User: The target is a sigma factor-like helix-turn-helix DNA-binding protein from Bacillaceae.

Target sequence: MGAVSIDIAANGRRLESAFPLHTVEGVESFLEKLVSLEELKYTAGDYDVTIWLVDFYEALYEAKLSQAEKKIVYFLYFEGYRQKDLTEMFGYHKNTVNTLKKRAILKLAKYYDEIRQLEVNF

Starting nanobody, numbered sequentially: EVQLVESGGGLVQPGGSLRLSCAASGRTISTLVLAWFRQAPGQEREFVAGIILLLESTLYADSVRGRFTNSRDNSKNTLYLQMNSLRAEDTAVYYCAALRPRRGSEKYGPSSYDYWGQGTLVTVSS

Predicted starting complex, target first:
Amino acid sequence: MGAVSIDIAANGRRLESAFPLHTVEGVESFLEKLVSLEELKYTAGDYDVTIWLVDFYEALYEAKLSQAEKKIVYFLYFEGYRQKDLTEMFGYHKNTVNTLKKRAILKLAKYYDEIRQLEVNF
Amino acid sequence: EVQLVESGGGLVQPGGSLRLSCAASGRTISTLVLAWFRQAPGQEREFVAGIILLLESTLYADSVRGRFTNSRDNSKNTLYLQMNSLRAEDTAVYYCAALRPRRGSEKYGPSSYDYWGQGTLVTVSS
Repeated sequence: MGAVSIDIAANGRRLESAFPLHTVEGVESFLEKLVSLEELKYTAGDYDVTIWLVDFYEALYEAKLSQAEKKIVYFLYFEGYRQKDLTEMFGYHKNTVNTLKKRAILKLAKYYDEIRQLEVNF
Repeated sequence: EVQLVESGGGLVQPGGSLRLSCAASGRTISTLVLAWFRQAPGQEREFVAGIILLLESTLYADSVRGRFTNSRDNSKNTLYLQMNSLRAEDTAVYYCAALRPRRGSEKYGPSSYDYWGQGTLVTVSS
């Protein structure tokens, strides 16, 4: 669903339509766009983007990410560091950053998938 | 969107203590950093302490490290600054500020912060 997720300035859209957050690809795409969506929120006043961001921040706190996973998400997606920079900064083995990133993304996708399944069954 | 209200300022002797509070309301879940800044007469606002909310990590300016403690009430959106061993140079208006997520944000610079409280005056004087 990349094309829908790119048109942020258009009319209000439901989060699941713009980003299939129940998938790892959808969560990763949203994370990569997160800071840009924050800028659009403040410049355009888009209420749907505001709702998307609030929902996603709640997911960040509710998906039970480990402290290490939170650190990786913070530095990769909020601060914009490269994975190799974090490997050096934290003294990790060369694949540790990518492993933590994938675990965090999977936990977020599972959080959204559980919500999606509850809505479908009711 | 985020509203911040400081309290707890006052007059205190050197070596004394004060505890400042910042009540945050509104859409605080989208805040990246909650921080304290201070501004002395004729000076620019300077960073004092802050909390990166996602990480629950506390940041301190070198000038206050070891003397000030930043903390949060887990059940409420209240940021606290415990100030101990106060000195005359700590005299300033103290501001609570909130930073929204932004790539490459300068957590120590006041220009990066989106929301500000009204400030509370702390005077350290004999």

All structures and binding outcomes here come from computation, not measurement.

The first variant combines S30K and P101I. The binder's S30, in CDR1, grazes the target's Y57, while P101, in CDR3, rests against the target's E38 and F78. Is predicted binding better or worse?

Model: Much worse, so the start remains the reference. K30 reaches the target's Y61 and I101 adds Y57, while the binder's R100 switches its salt bridge from E39 to E38 and nears the target's K41. That repulsion may contribute, as may losing proline's rigidity.

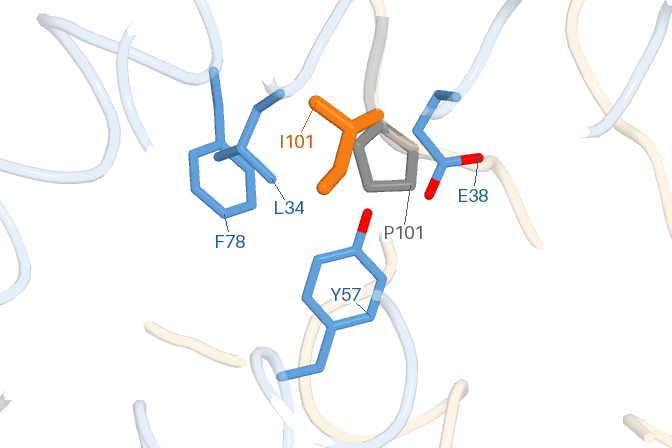
P101I beside target E38, Y57 and F78, with the old side chain gray, the new one orange and target residues blue. Here and below, any dashes link polar atoms that lie close in one sampled model; some don't hold up in repeat predictions, and the text doesn't count them.

User: Consider S30K with L54I. The binder's L54, in CDR2, lies against the target's Y61 and Y74. Does this raise, lower or preserve binding?

Model: It lowers predicted binding. K30 makes a backbone hydrogen bond to Y61, and I54 adds the target's L60. These gains don't explain the decline, and either replacement could be responsible.

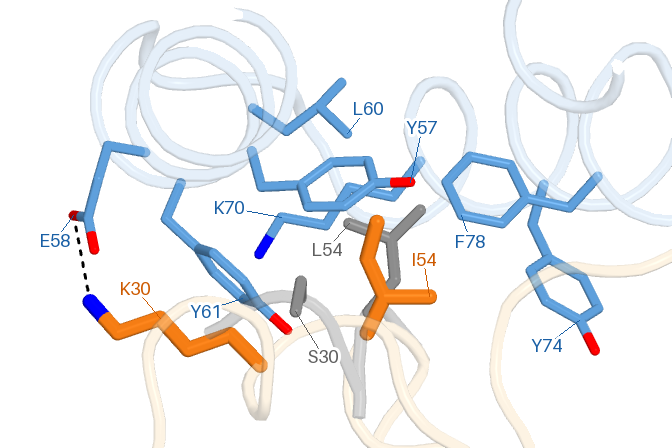
L54I and S30K near target L60, Y61 and Y74.

User: What do L54G and R100D do to the complex's strength? R100, in CDR3, pairs with the target's E39 and touches Y42.

Model: They weaken it greatly in the prediction, leaving no reliable pose. Glycine removes a hydrophobic side chain from between aromatic rings, and aspartate probably repels E39.

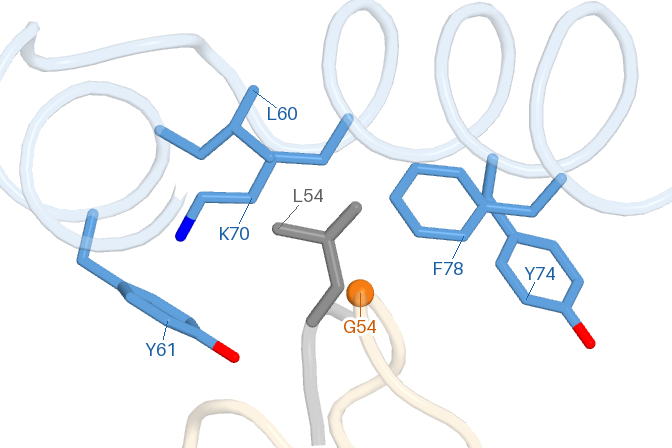
L54G overlaid on the earlier pose, near target Y61 and Y74.

User: Estimate whether I29W, T31E and L54Y improve, impair or maintain binding. Unlike L54, I29 and T31 in CDR1 have no consistent target contact.

Model: They are predicted to impair it severely, and the binder's placement becomes uncertain. The larger rings may crowd the interface, or glutamate may be unwelcome near the target's E58.

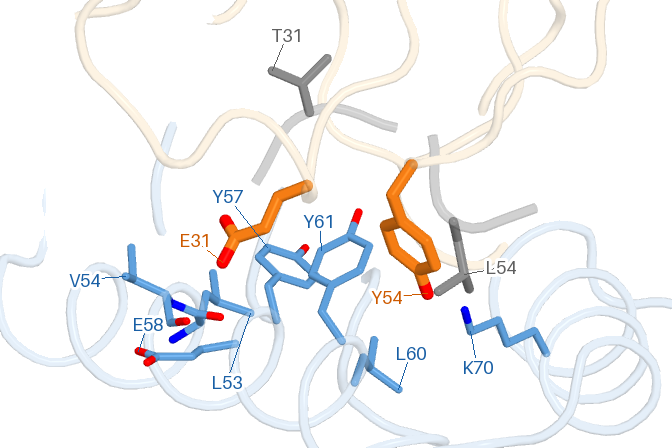
L54Y and T31E overlaid on the earlier pose, near target Y57, E58 and Y61.

User: Would L32Q with R103L loosen the binder's grip? L32, in CDR1, has no stable contact, and R103, in CDR3, touches the target's V35 and G80.

Model: No, its predicted grip tightens, and this variant becomes the reference. Q32 lies against the target's Y74 and hydrogen-bonds to it, while L103 keeps only V35. An amide plausibly suits tyrosine's hydroxyl, and leucine the nonpolar valine, though their contributions can't be separated.

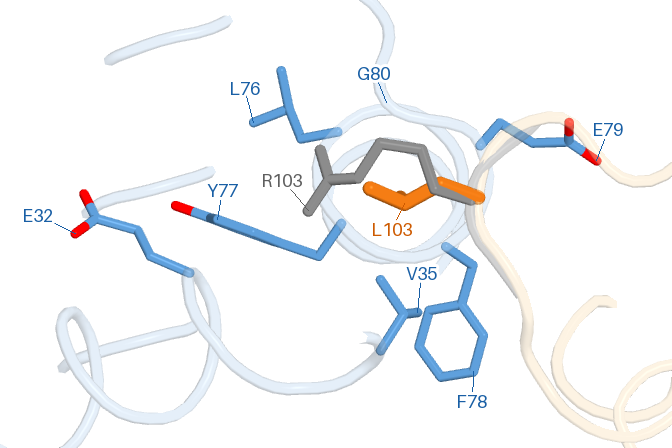
R103L near target V35 and G80.

User: Is binding better or worse with I29L and P101L? In this reference, I29 touches the target's Y57, E58 and Y61, and P101 still meets E38 and F78.

Model: Worse, by the prediction. L29 only brushes Y57, and L101 trades E38 for Y57. Thinner CDR1 contact or a floppier CDR3 could account for it.

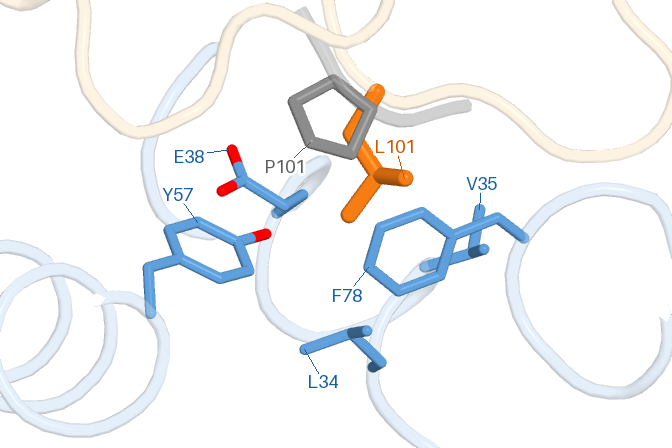
P101L near target E38, Y57 and F78.

User: Consider L54F with L103K. L54 now touches the target's Y61, K70 and Y74, and L103 touches V35. Is binding raised, lowered or preserved?

Model: Roughly preserved in the prediction, so the reference stays. F54 adds the target's L60 and V73, and K103 adds E79 and G80. The pocket apparently accommodates a nonpolar ring, although the two effects could be cancelling.

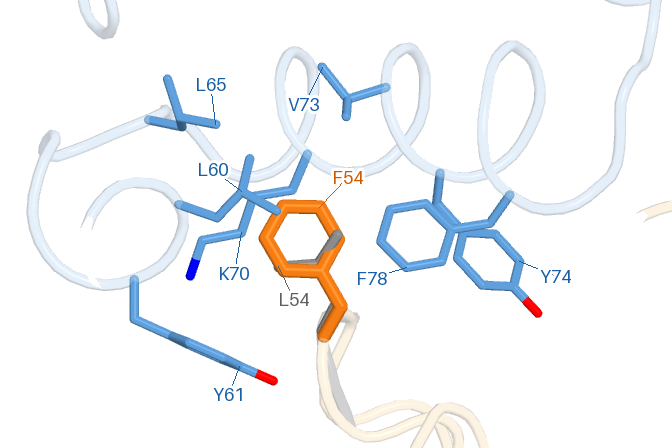
L54F among target L60, Y61, K70, V73 and Y74.

User: What do I52T and L55I do to the complex? Both CDR2 residues lean on the target's Y74, and L55 also on K70 and K71.

Model: They weaken the modelled complex sharply, and no dependable pose emerges. Threonine is smaller and more polar, and isoleucine branches nearer the backbone, so either might spoil the fit around Y74.

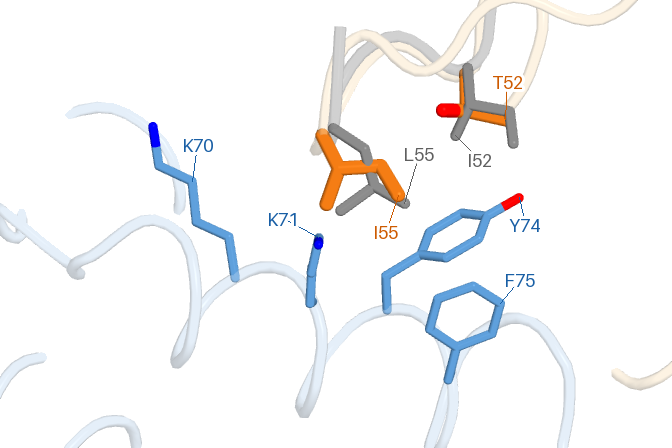
L55I and I52T near target K70, K71 and Y74.

User: Estimate the effect of I29L, R100L and G104R. I29 touches the target's Y57, E58 and Y61, R100 engages E39 and Y42, and G104, in CDR3, skims F78 and E79.

Model: Predicted binding improves, making this the reference, and the pose shifts. L29 keeps E58 and Y61, while L100 loses steady contact. R104 forms a salt bridge with E38, touches E79 and makes a backbone-to-backbone hydrogen bond with F78. The binder's R27 gains salt bridges to D55 and E58, and its T31 a backbone hydrogen bond to Y61. Better charge pairing with this acidic face probably helps, but no replacement is isolated.

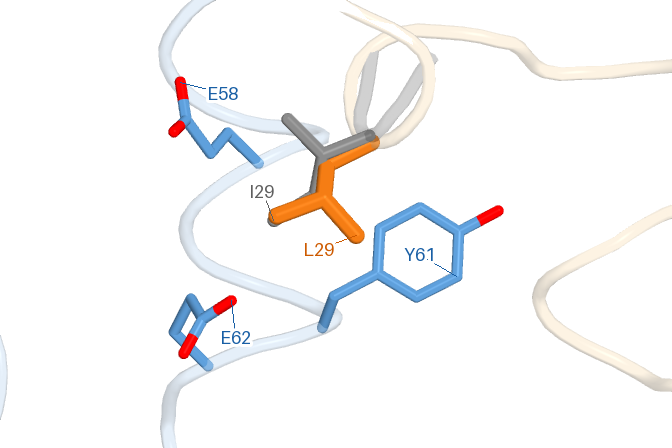
I29L near target E58 and Y61, with the old binder overlaid on the new pose.

User: Would L29I, Q32L and P101M loosen the grip? L29 touches the target's E58 and Y61, Q32 touches Y57 and bonds to Y74, and P101 now sits against the target's L53, V54 and Y57.

Model: Yes, the predicted grip loosens greatly. I29 loses Y61, L32 touches Y74 but cannot hydrogen-bond through its side chain, and M101 meets Y57, Y61 and F78. The binder's R27 also loses its salt bridges, so lost polar contacts are a likely cause.

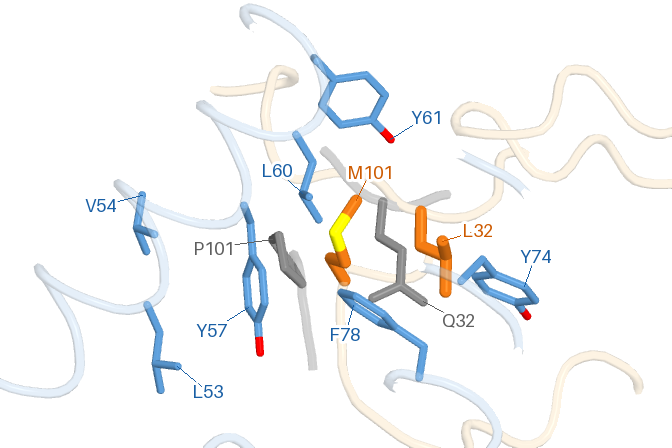
P101M and Q32L near target Y57, Y61, Y74 and F78.

User: Is binding better or worse with T31I and R104H? T31 has its backbone bond to the target's Y61, and R104 engages E38, F78 and E79.

Model: Far worse, as modelled. I31 makes no lasting contact, and H104 bonds to E79's backbone and touches G80. Histidine, shorter and mostly neutral, probably cannot replace arginine's bridge to E38. The binder's R27 loses its bridges too.

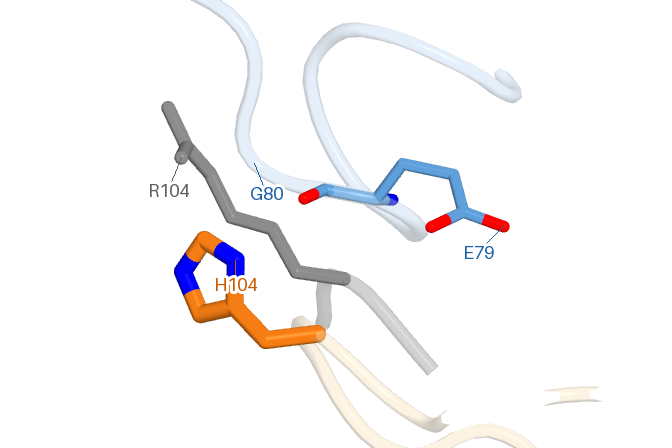
R104H near target E79 and G80, with the old binder overlaid on the new pose.

User: Consider R27Y, L54S and R104I. The arginines pair with the target's D55, E58 and E38. L54 now nestles among Y57, L60, Y61, K70 and Y74, with a backbone bond to Y61. Is binding raised, lowered or preserved?

Model: Predicted binding drops steeply, with no trustworthy pose. Removing the positive charges and putting a small polar residue in the pocket probably undermines all three loops.

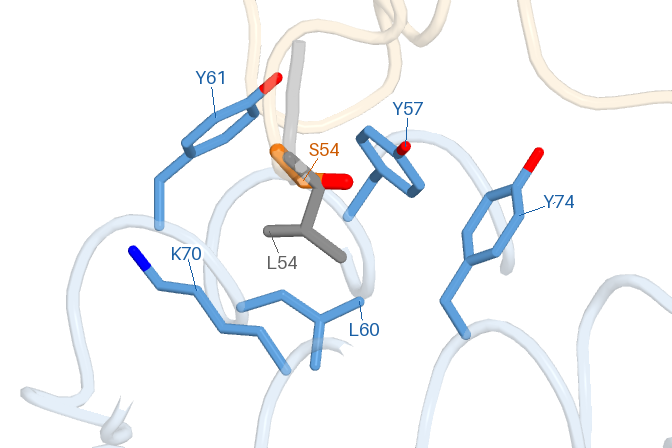
L54S overlaid on the earlier pose, near target Y57, L60, Y61 and Y74.

User: What do L53E and L54R do to the complex? The binder's L53 only grazes the target's Y61, beside the pocket L54 fills.

Model: They are predicted to weaken it drastically, and the pose is unresolved. Burying charge among nonpolar and aromatic side chains is probably costly.

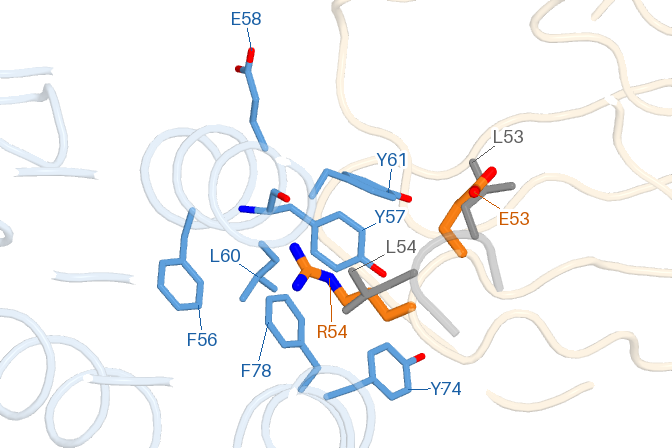
L54R and L53E overlaid on the earlier pose, near target L60, Y61 and Y74.

User: Estimate whether L54H and L55K improve, impair or maintain binding. Next to L54's pocket, L55 rests on the target's K71, Y74 and F75.

Model: They heavily impair predicted binding, without a settled pose. Histidine may be too polar for the pocket, and lysine may repel K71.

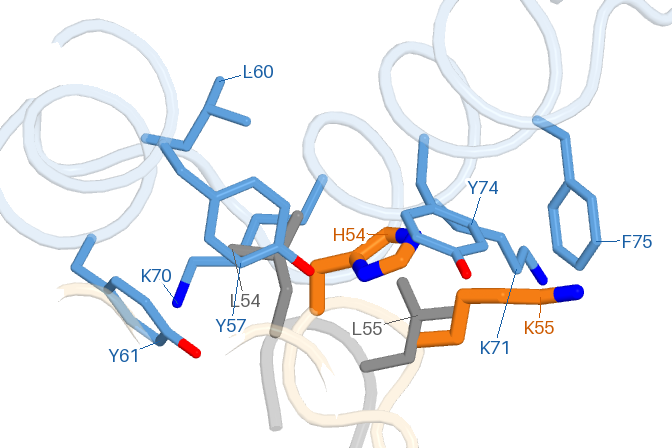
L54H and L55K overlaid on the earlier pose, near target Y61, K71, Y74 and F75.

User: Would S30H and L54M loosen the grip? The binder's S30 now touches the target's V54, and L54 occupies its pocket.

Model: Yes, the modelled grip is much looser. H30 keeps V54, but M54 touches K70, V73 and Y74, losing Y57, L60 and Y61. The binder's Q32 loses its Y74 bond, and R27 its D55 bridge. Shape may matter here as well as hydrophobicity, though H30 could share the blame.

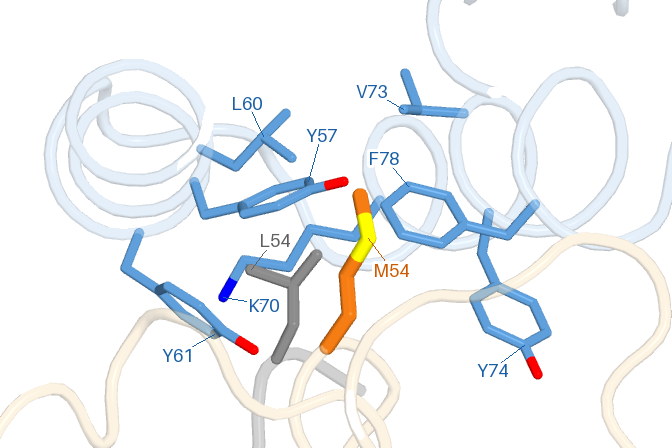
L54M near target Y61, K70, V73 and Y74.

User: Is binding better or worse with L54R, P101H and K107R? L54 is in its pocket, P101 touches the target's L53, V54 and Y57, and K107, in CDR3, hydrogen-bonds to Y74 and pairs with E79.

Model: Much worse in the prediction, with no convincing placement. K107R keeps its charge, so arginine in the pocket or the lost proline seems the likelier cause.

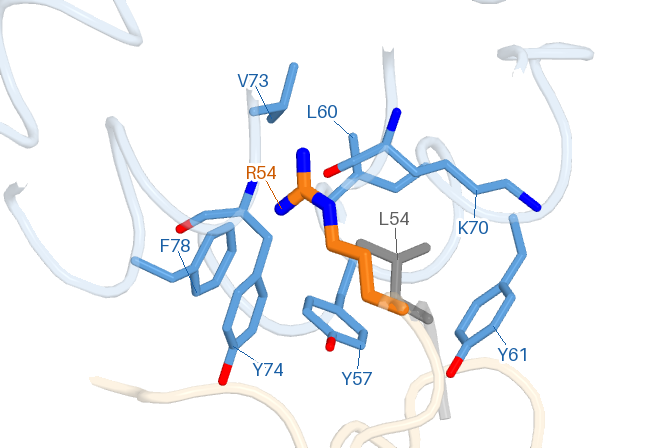
L54R overlaid on the earlier pose, near target L60, Y61 and Y74.

User: Consider L53V, L103F and K107T. The binder's L53 brushes the target's Y61, L103 now touches the target's E38, L53 and F78, and K107 holds Y74 and E79. Is binding raised, lowered or preserved?

Model: It is predicted to fall substantially. V53 has no steady partner, F103 moves to the target's L34, V35 and Y77, and T107 hardly reaches E79. Losing lysine's charge and reach plausibly loosens CDR3.

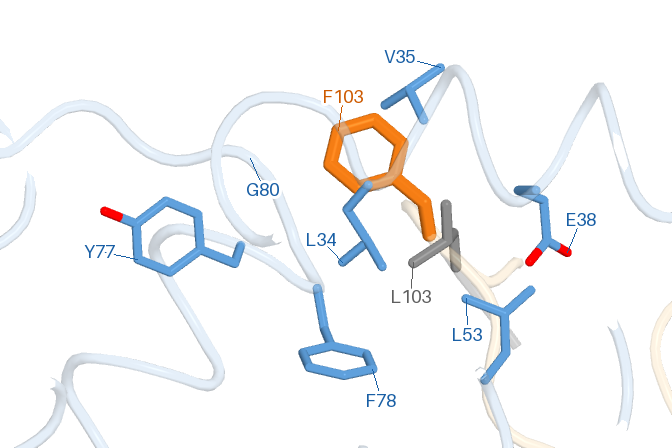
L103F near target L34, V35 and Y77.

User: What do Q32P, R104G and G109S do to the complex? Q32 holds the target's Y57 and Y74, R104 engages E38, F78 and E79, and G109, in CDR3, has no regular contact.

Model: They weaken the computed complex greatly, and the pose moves. P32 touches the target's F78, neither G104 nor S109 makes steady contact, and the binder's R27 loses its bridges. The Q32 hydrogen bond and R104 salt bridge probably helped hold the previous orientation.

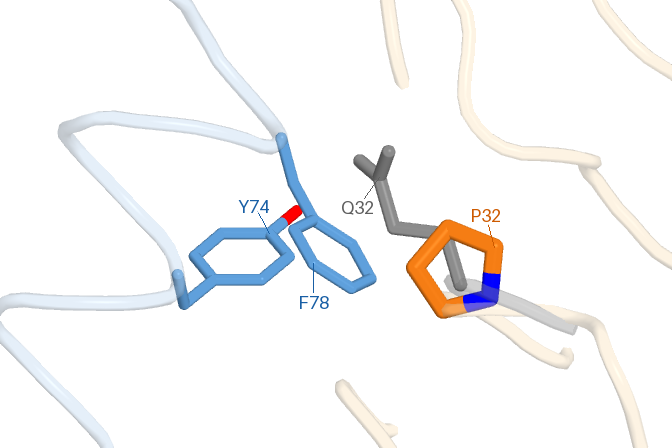
Q32P near target Y74 and F78, with the old binder overlaid on the new pose.

User: Which design is best overall?

Model: The one carrying I29L, L32Q, R100L, R103L and G104R. It has a confidently modelled interface and is predicted to bind better than the start.

Final sequence: EVQLVESGGGLVQPGGSLRLSCAASGRTLSTQVLAWFRQAPGQEREFVAGIILLLESTLYADSVRGRFTNSRDNSKNTLYLQMNSLRAEDTAVYYCAALLPRLRSEKYGPSSYDYWGQGTLVTVSS

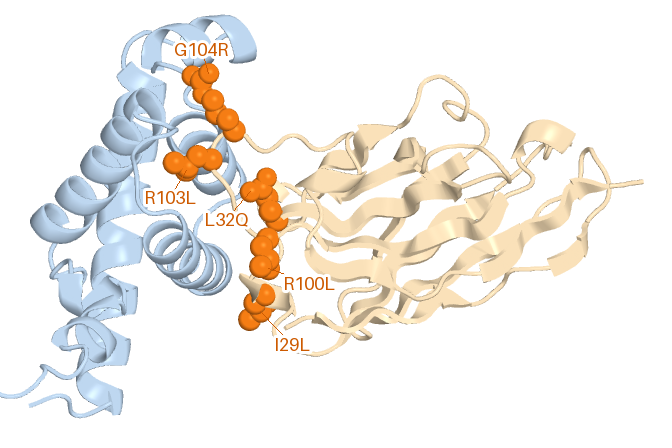
The final complex, with the target pale blue, the binder pale orange and side chains that differ from the start as orange spheres.

User: What does this target want from a binder?

Model: The predictions favor a hydrophobic core flanked by positive charges. The binder's I52, L54 and L55 surround the target's Y74, with L54 also reaching Y57, L60 and Y61. Leucine suits position 54, and phenylalanine appears tolerable. The binder's Q32 offers Y74 a hydrogen bond, while L29 and T31 engage Y61. Its P101 and L103 cover nonpolar surface around the target's L53.

Around that core, long basic side chains meet the target's acids: R27 pairs with D55 and E58, R104 with E38, and K107 with E79. Position 100 needs no salt bridge in this pose.

Since the replacements came in groups, individual effects remain inferences. Still, the predictions argue against small, polar or charged residues at binder position 54, replacing P101, bulkier residues at 30, and removing the Q32 amide or the charges at 27, 104 and 107.